User: The target is a DUF3791 domain-containing protein from Prevotellaceae, possibly a single domain of it: MLRDSQLWMKIGRVCALLAERLDISPERAFDIFQNSKTCDLLHDERSLLYLMSDRYIVEDVVNEIALQA

The starting binder is a nanobody: DVQLVESGGGLVQPGGSLRLSCAASGRTISNYIMGWFRQAPGKEREFVVAIDRDGQTYDAVSLEGRFTISRDNAKNTVYLQINSLRPEDTAVYYCASRQEDSPSSDYYDEPSVYWGQGTLVTVSS

A model of the two together, with the target as the first chain:
Amino acid sequence: MLRDSQLWMKIGRVCALLAERLDISPERAFDIFQNSKTCDLLHDERSLLYLMSDRYIVEDVVNEIALQA
Amino acid sequence: DVQLVESGGGLVQPGGSLRLSCAASGRTISNYIMGWFRQAPGKEREFVVAIDRDGQTYDAVSLEGRFTISRDNAKNTVYLQINSLRPEDTAVYYCASRQEDSPSSDYYDEPSVYWGQGTLVTVSS
């Protein structure tokens, strides 16, 4: 289980990496992440998704977007 | 401490199904979050599914619902049903456990995560 500050720091790192991964602004990356199911799972400690690396979470978001296309 | 032993892996054909088991010992799992992860060669271990103590499940988005976790607290065992097997499902599958927090915990509670040694699933091509 992550404490709130640790979760927010992880979200910040994930959004920065997502922005880099997709070559978009940090604000756009946060909007994409905030609206993803991956974000919902990350906020729920019972999902165990939080055990994955920051880069894994980024790729999970990218894959989720691809499925919606 | 909790010890986890996975079983049920093997060689299967594409389109087939397989049921994995995770037998827990050392403690009862009734208050544990249980989960399945997998690791294909050359890749990071990835999240598959989890189930909480109330039976609610949490599925990886990219796996399209082909993986179903269940728990049998009476047998101290967790299962993973894998349907519509594809060659890309070839991996070592790991069981994981995490105790949910105690109501008496302080602000600095750091619950441990316990891992099994894995069971190999090979989907033939």

Where do they meet?

Expert: The site centres on the target's stretch from Asp44 to Tyr56, where charged Glu45 and Arg46 precede hydrophobic residues such as Leu48, Leu49 and Met52. The nanobody covers it with its three CDR loops and part of its framework. Numbering is sequential along each chain, with no antibody scheme. Every structure and binding effect described here is computed, not measured.

User: What does Gly35Trp do in the binder's CDR1?

Expert: Computed binding goes down. Gly35 only grazes target Leu48, and with tryptophan the candidate has no reliable placement. There is probably too little room for a large ring where glycine has no side chain.

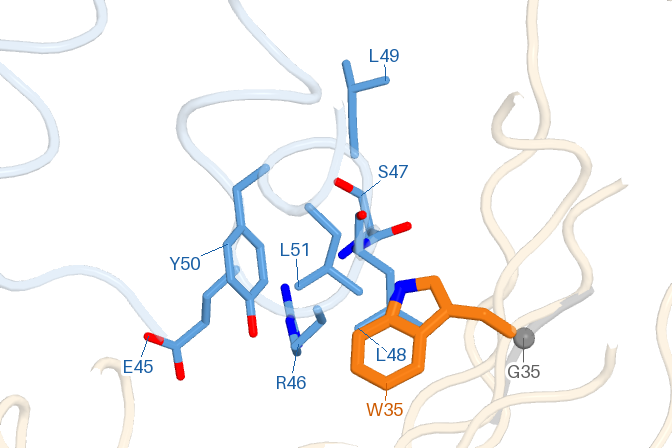
Gly35Trp overlaid on the earlier pose, with the old residue gray, the new one orange and target Glu45 through Leu51 blue. Throughout, dashed lines are the polar contacts of just the one model drawn; some don't hold up in repeat predictions, and the text doesn't count them.

User: What about Arg98Met in CDR3?

Expert: It is predicted to impair binding. Arg98 lies against target Leu48 and hydrogen-bonds to target Tyr50. Methionine is also long but cannot donate that bond, which may be why the modelled complex becomes uncertain.

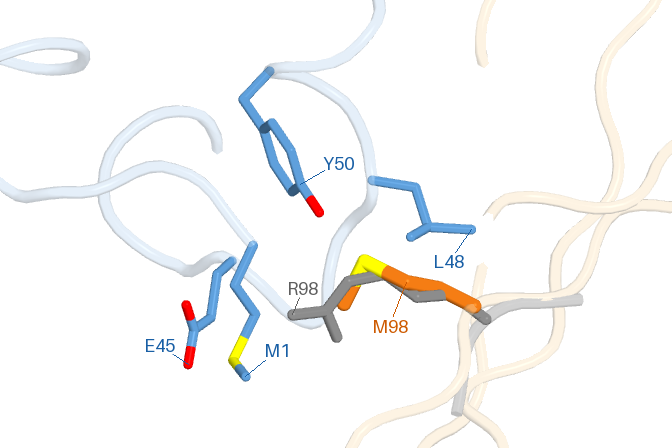
Arg98Met beside target Met1, Glu45, Leu48 and Tyr50.

User: And Gln56Leu in CDR2?

Expert: This lowers computed binding. Gln56 has no consistent contact with the target, and the leucine candidate cannot be placed with confidence, so the contacts do not explain the loss.

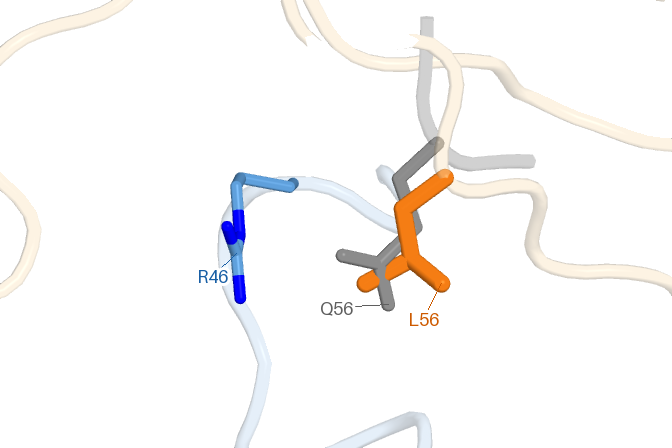
Gln56Leu near target Arg46.

User: How does Ile33Phe in CDR1 fare?

Expert: Predicted binding falls. Ile33 rests against target Arg46 and Leu48, whereas phenylalanine yields no dependable arrangement. Both are hydrophobic, so the ring's size or shape is the likely difficulty.

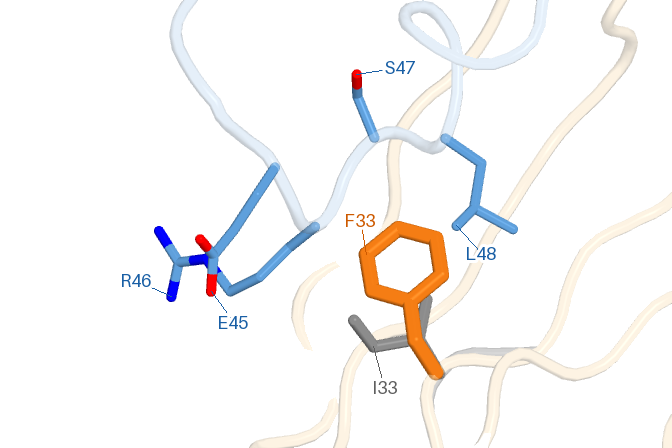
Ile33Phe overlaid on the earlier pose, with target Glu45 through Leu48.

User: What happens with Asp52Arg in CDR2?

Expert: Computed binding drops. Asp52 forms a salt bridge with target Arg46. Reversing its charge would put two arginines together, and their repulsion plausibly explains why no clear binding mode emerges.

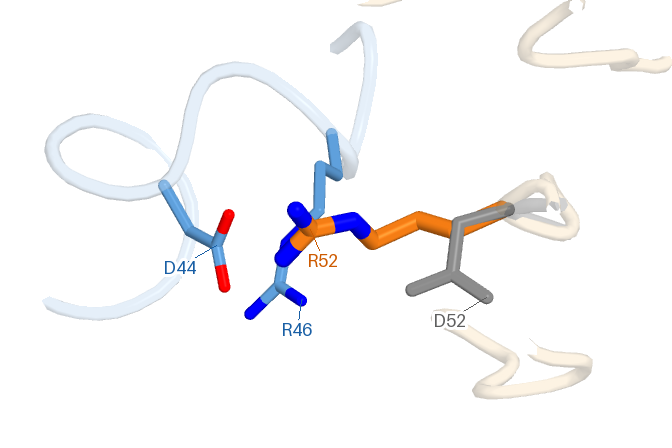
Asp52Arg superimposed on the earlier pose, near target Asp44 and Arg46.

User: And Met34Ile in CDR1?

Expert: Computed binding goes up, and this candidate replaces the starting sequence as the working design. Both residues only brush target Leu48, so the contacts offer no explanation. This position usually faces a nanobody's core, where isoleucine might help support the loop.

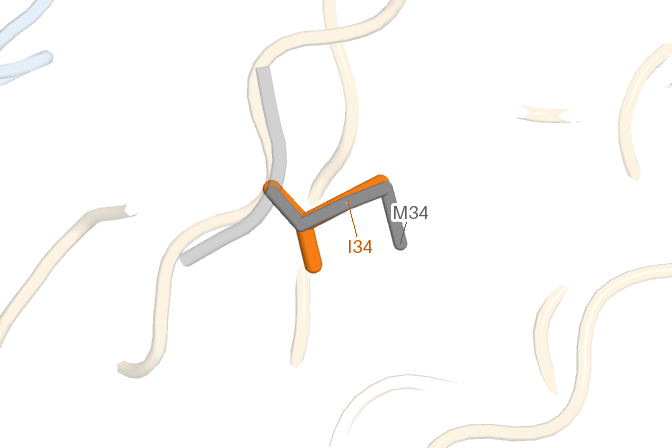
Met34Ile, with no target residue near enough to draw.

User: What does Asp52Glu do?

Expert: It is predicted to impair binding severely. Glutamate keeps the charge that pairs Asp52 with target Arg46, yet the binder's placement becomes unreliable. Its extra methylene may misalign the pair, suggesting that reach matters here as well as charge.

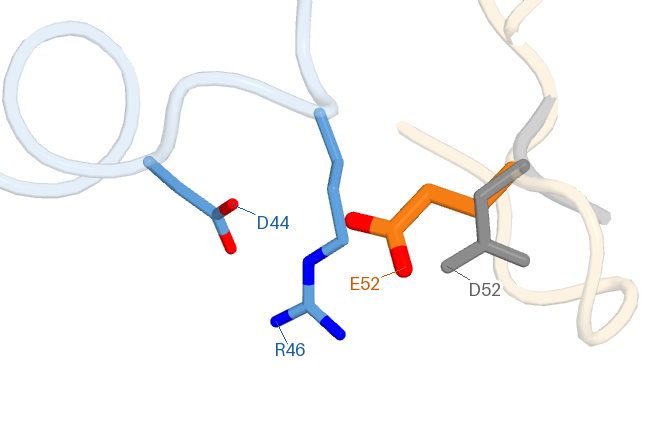
Asp52Glu overlaid on the earlier pose, beside target Asp44 and Arg46.

User: What about Ala96Tyr with Tyr107Phe, both in CDR3?

Expert: Computed binding falls sharply. Ala96 has marginal contact with target Leu48, as Tyr107 does with target Met1, Leu2 and Arg3, and the candidate has no trustworthy fit. Crowding at 96 or the missing hydroxyl at 107 could be responsible, but neither is isolated.

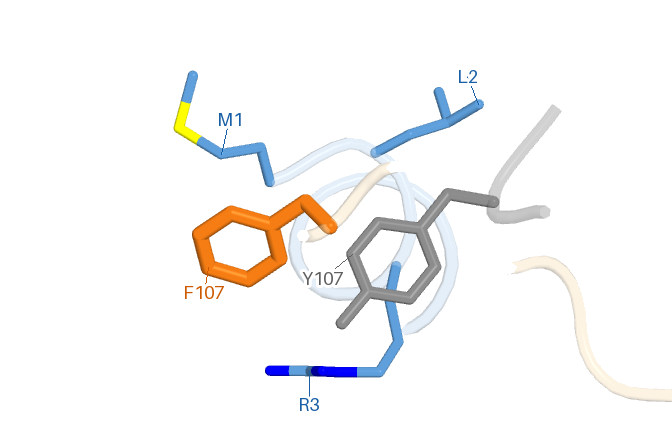
Tyr107Phe superimposed on the earlier pose, with target Met1, Leu2 and Arg3.

User: How does Arg98Met fare with Ile34 present?

Expert: Predicted binding goes down a long way. Arg98 still meets target Leu48 and Tyr50 in the working design, and methionine again leaves the complex unresolved. Ile34 apparently does not make arginine's polar tip dispensable.

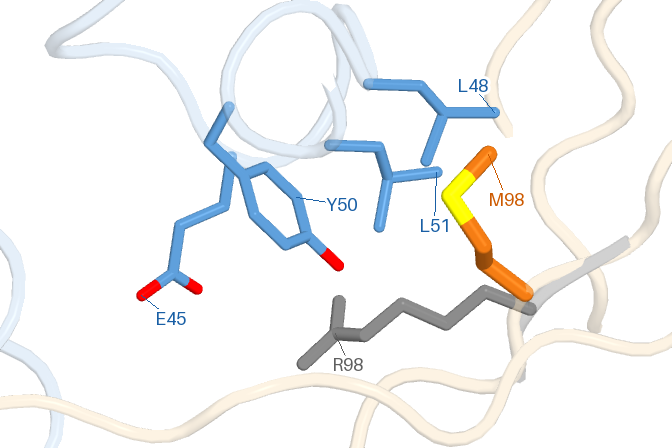
Arg98Met overlaid on the earlier pose, among target Glu45, Leu48, Tyr50 and Leu51.

User: And Tyr58Leu in CDR2 together with Tyr107Asn?

Expert: The pair greatly reduces computed binding. Tyr58 lies against target Leu41, Asp44, Arg46 and Ser47 and hydrogen-bonds to that arginine, while Tyr107 only skims the target's N-terminus. The candidate has no convincing placement. Losing Tyr58's ring and hydroxyl is a plausible cause, though either change could contribute.

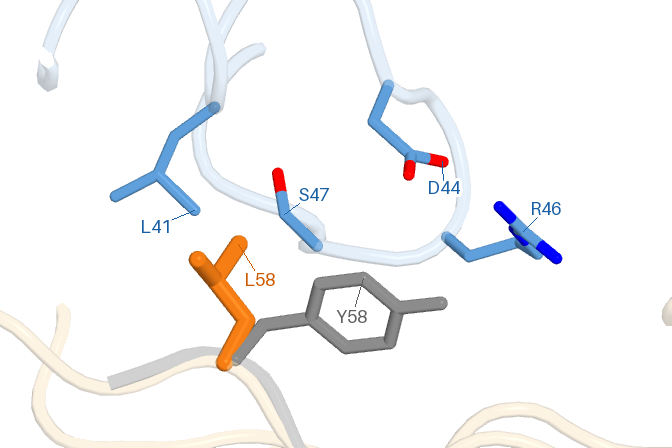
Tyr58Leu laid over the earlier pose, with target Leu41, Asp44, Arg46 and Ser47.

User: What do Ala50Thr in CDR2 and Ser102Tyr in CDR3 do?

Expert: Together they are predicted to improve binding, and both join Ile34 in the working design. Thr50 keeps alanine's contacts with target Ser47 and Leu48 and adds hydrogen bonds to the backbone of target Arg46 and Ser47, a role suited to a short side chain with a hydroxyl. Binder Phe47 loses its contact with target Ser47. Neither serine nor tyrosine at 102 steadily touches the target here. The new bonds could explain the gain, but the two changes cannot be credited separately.

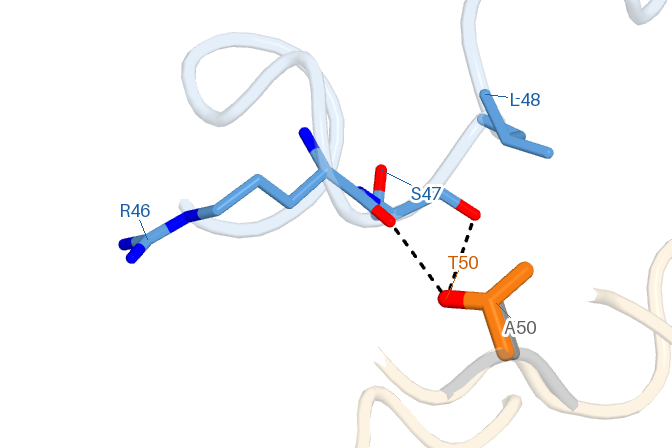
Ala50Thr beside target Arg46, Ser47 and Leu48.

User: What about Glu100Leu in CDR3?

Expert: Computed binding drops steeply. In the working design Glu100 rests against target Arg46, while the leucine candidate cannot be positioned reliably. Removing a negative charge near that arginine may be costly, even though no salt bridge is modelled.

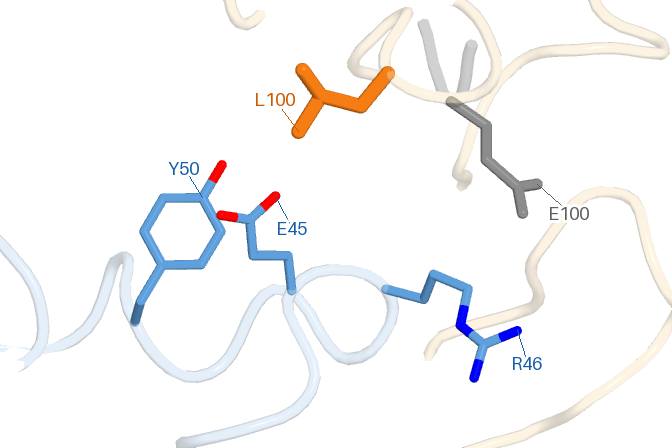
Glu100Leu overlaid on the earlier pose, near target Glu45, Arg46 and Tyr50.

User: And Glu100Tyr?

Expert: This too is predicted to impair binding greatly. Tyrosine can stack on arginine in principle, but no credible arrangement replaces Glu100's contact with target Arg46. Both results suggest that a bulky, uncharged side chain suits this position poorly.

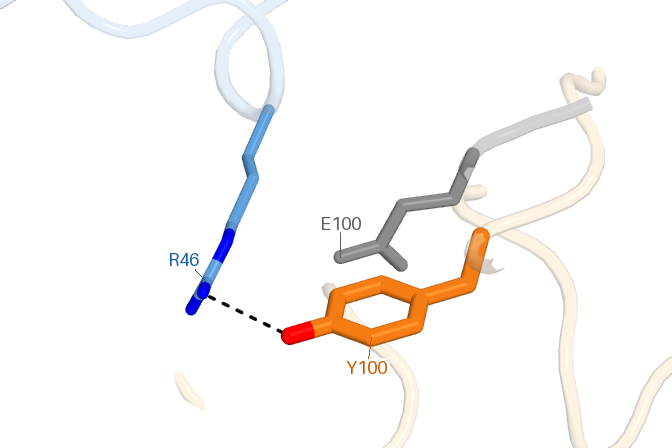
Glu100Tyr near target Arg46.

User: How does Arg98Leu fare?

Expert: There is a large fall in computed binding. In the working design, Arg98 forms a salt bridge with target Glu45 alongside its hydrogen bond to Tyr50 and contact with Leu48. Leucine touches target Leu48 and Met1 but makes neither polar interaction. Elsewhere, binder Glu64 gains contact with target Leu67, and binder Phe37 loses target Leu48. As with methionine, hydrophobic contact seems unable to replace arginine's charged end.

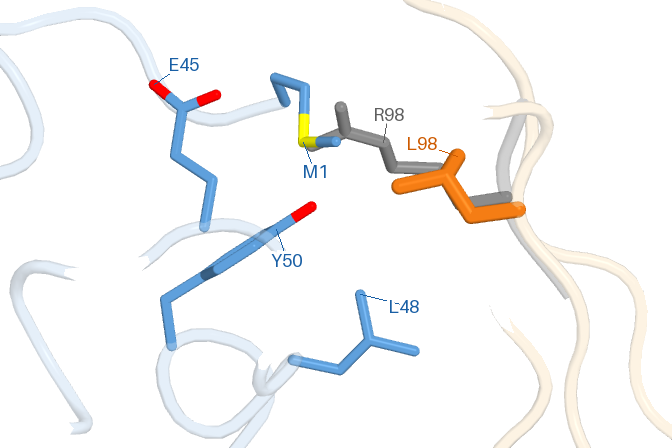
Arg98Leu among target Met1, Glu45, Leu48 and Tyr50.

User: What does Tyr58His do?

Expert: Predicted binding goes down sharply. Tyr58 spans target Leu41, Asp44, Arg46 and Ser47, but with histidine the complex is poorly defined. The smaller ring probably cannot cover that surface or reproduce the hydrogen bond to target Arg46. This single change points to Tyr58 mattering in its own right.

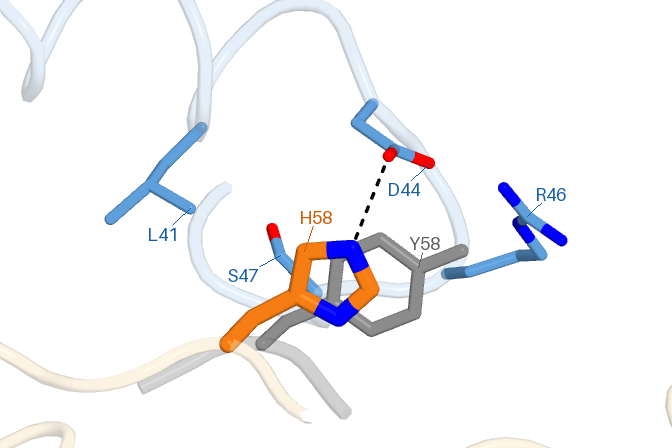
Tyr58His with target Leu41, Asp44, Arg46 and Ser47.

User: And Tyr58Leu combined with its CDR2 neighbour Asp59Glu?

Expert: Computed binding is much lower. Asp59 only grazes target Leu41, whereas Tyr58 makes broad contact around target Arg46, and the candidate's placement is uncertain. The result fits a need for tyrosine at 58, although the effect of Glu59 is not separated.

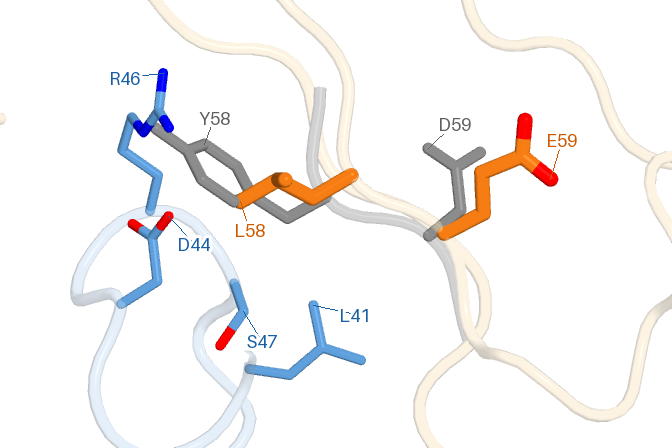
Tyr58Leu and Asp59Glu beside target Leu41, Asp44, Arg46 and Ser47.

User: What happens with Glu100Asp?

Expert: Computed binding goes up greatly, and the change enters the working design. Asp100 only brushes target Arg46, where glutamate lay against it, but other CDR3 residues gain contacts. Binder Asp101 forms a salt bridge with target Arg3, binder Glu110 also meets Arg3, and binder Tyr102 now rests on target Arg46. Binder Glu44 loses contact with target Tyr56. Shortening the side chain while keeping the charge that leucine and tyrosine remove may let the loop settle more favourably.

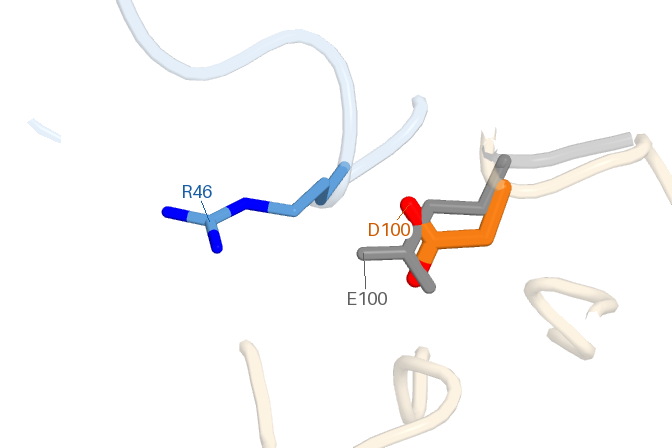
Glu100Asp near target Arg46.

User: Which design is best overall?

Expert: The one carrying Met34Ile, Ala50Thr, Glu100Asp and Ser102Tyr. It is predicted to bind far better than the start, with a confidently modelled interface: DVQLVESGGGLVQPGGSLRLSCAASGRTISNYIIGWFRQAPGKEREFVVTIDRDGQTYDAVSLEGRFTISRDNAKNTVYLQINSLRPEDTAVYYCASRQDDYPSSDYYDEPSVYWGQGTLVTVSS

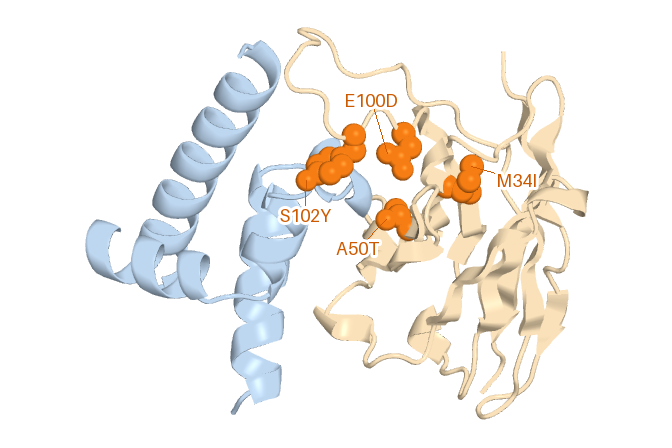
The final complex, with the target pale blue, the binder pale orange and the side chains that differ from the start as orange spheres.

User: What does this target want from a binder?

Expert: The predictions favour a close fit around target Arg46 and Leu48. On the binder, that means a branched hydrophobic Ile33 touching both, a short acidic Asp52 pairing with the arginine, and Tyr58 supplying a broad ring and a hydrogen bond. Binder Arg98 lies along target Leu48 while its charged end engages target Glu45 and Tyr50. Binder Thr50 reaches the target backbone, though its predicted benefit is seen only together with Tyr102.

They also favour isoleucine at binder position 34 and a short acid at 100, both probably acting indirectly, with Asp100 accompanied by CDR3 contacts to target Arg3. Binder Phe37, Phe47 and Val113 cover the target's hydrophobic patch of Leu49, Leu51, Met52 and Tyr56, although no candidate tests alternatives there.

The predictions argue against large rings at binder positions 33 and 35, a longer or positive side chain at 52, leucine at 56, smaller replacements for Tyr58, hydrophobic substitutes for Arg98, and bulky neutral residues at 100.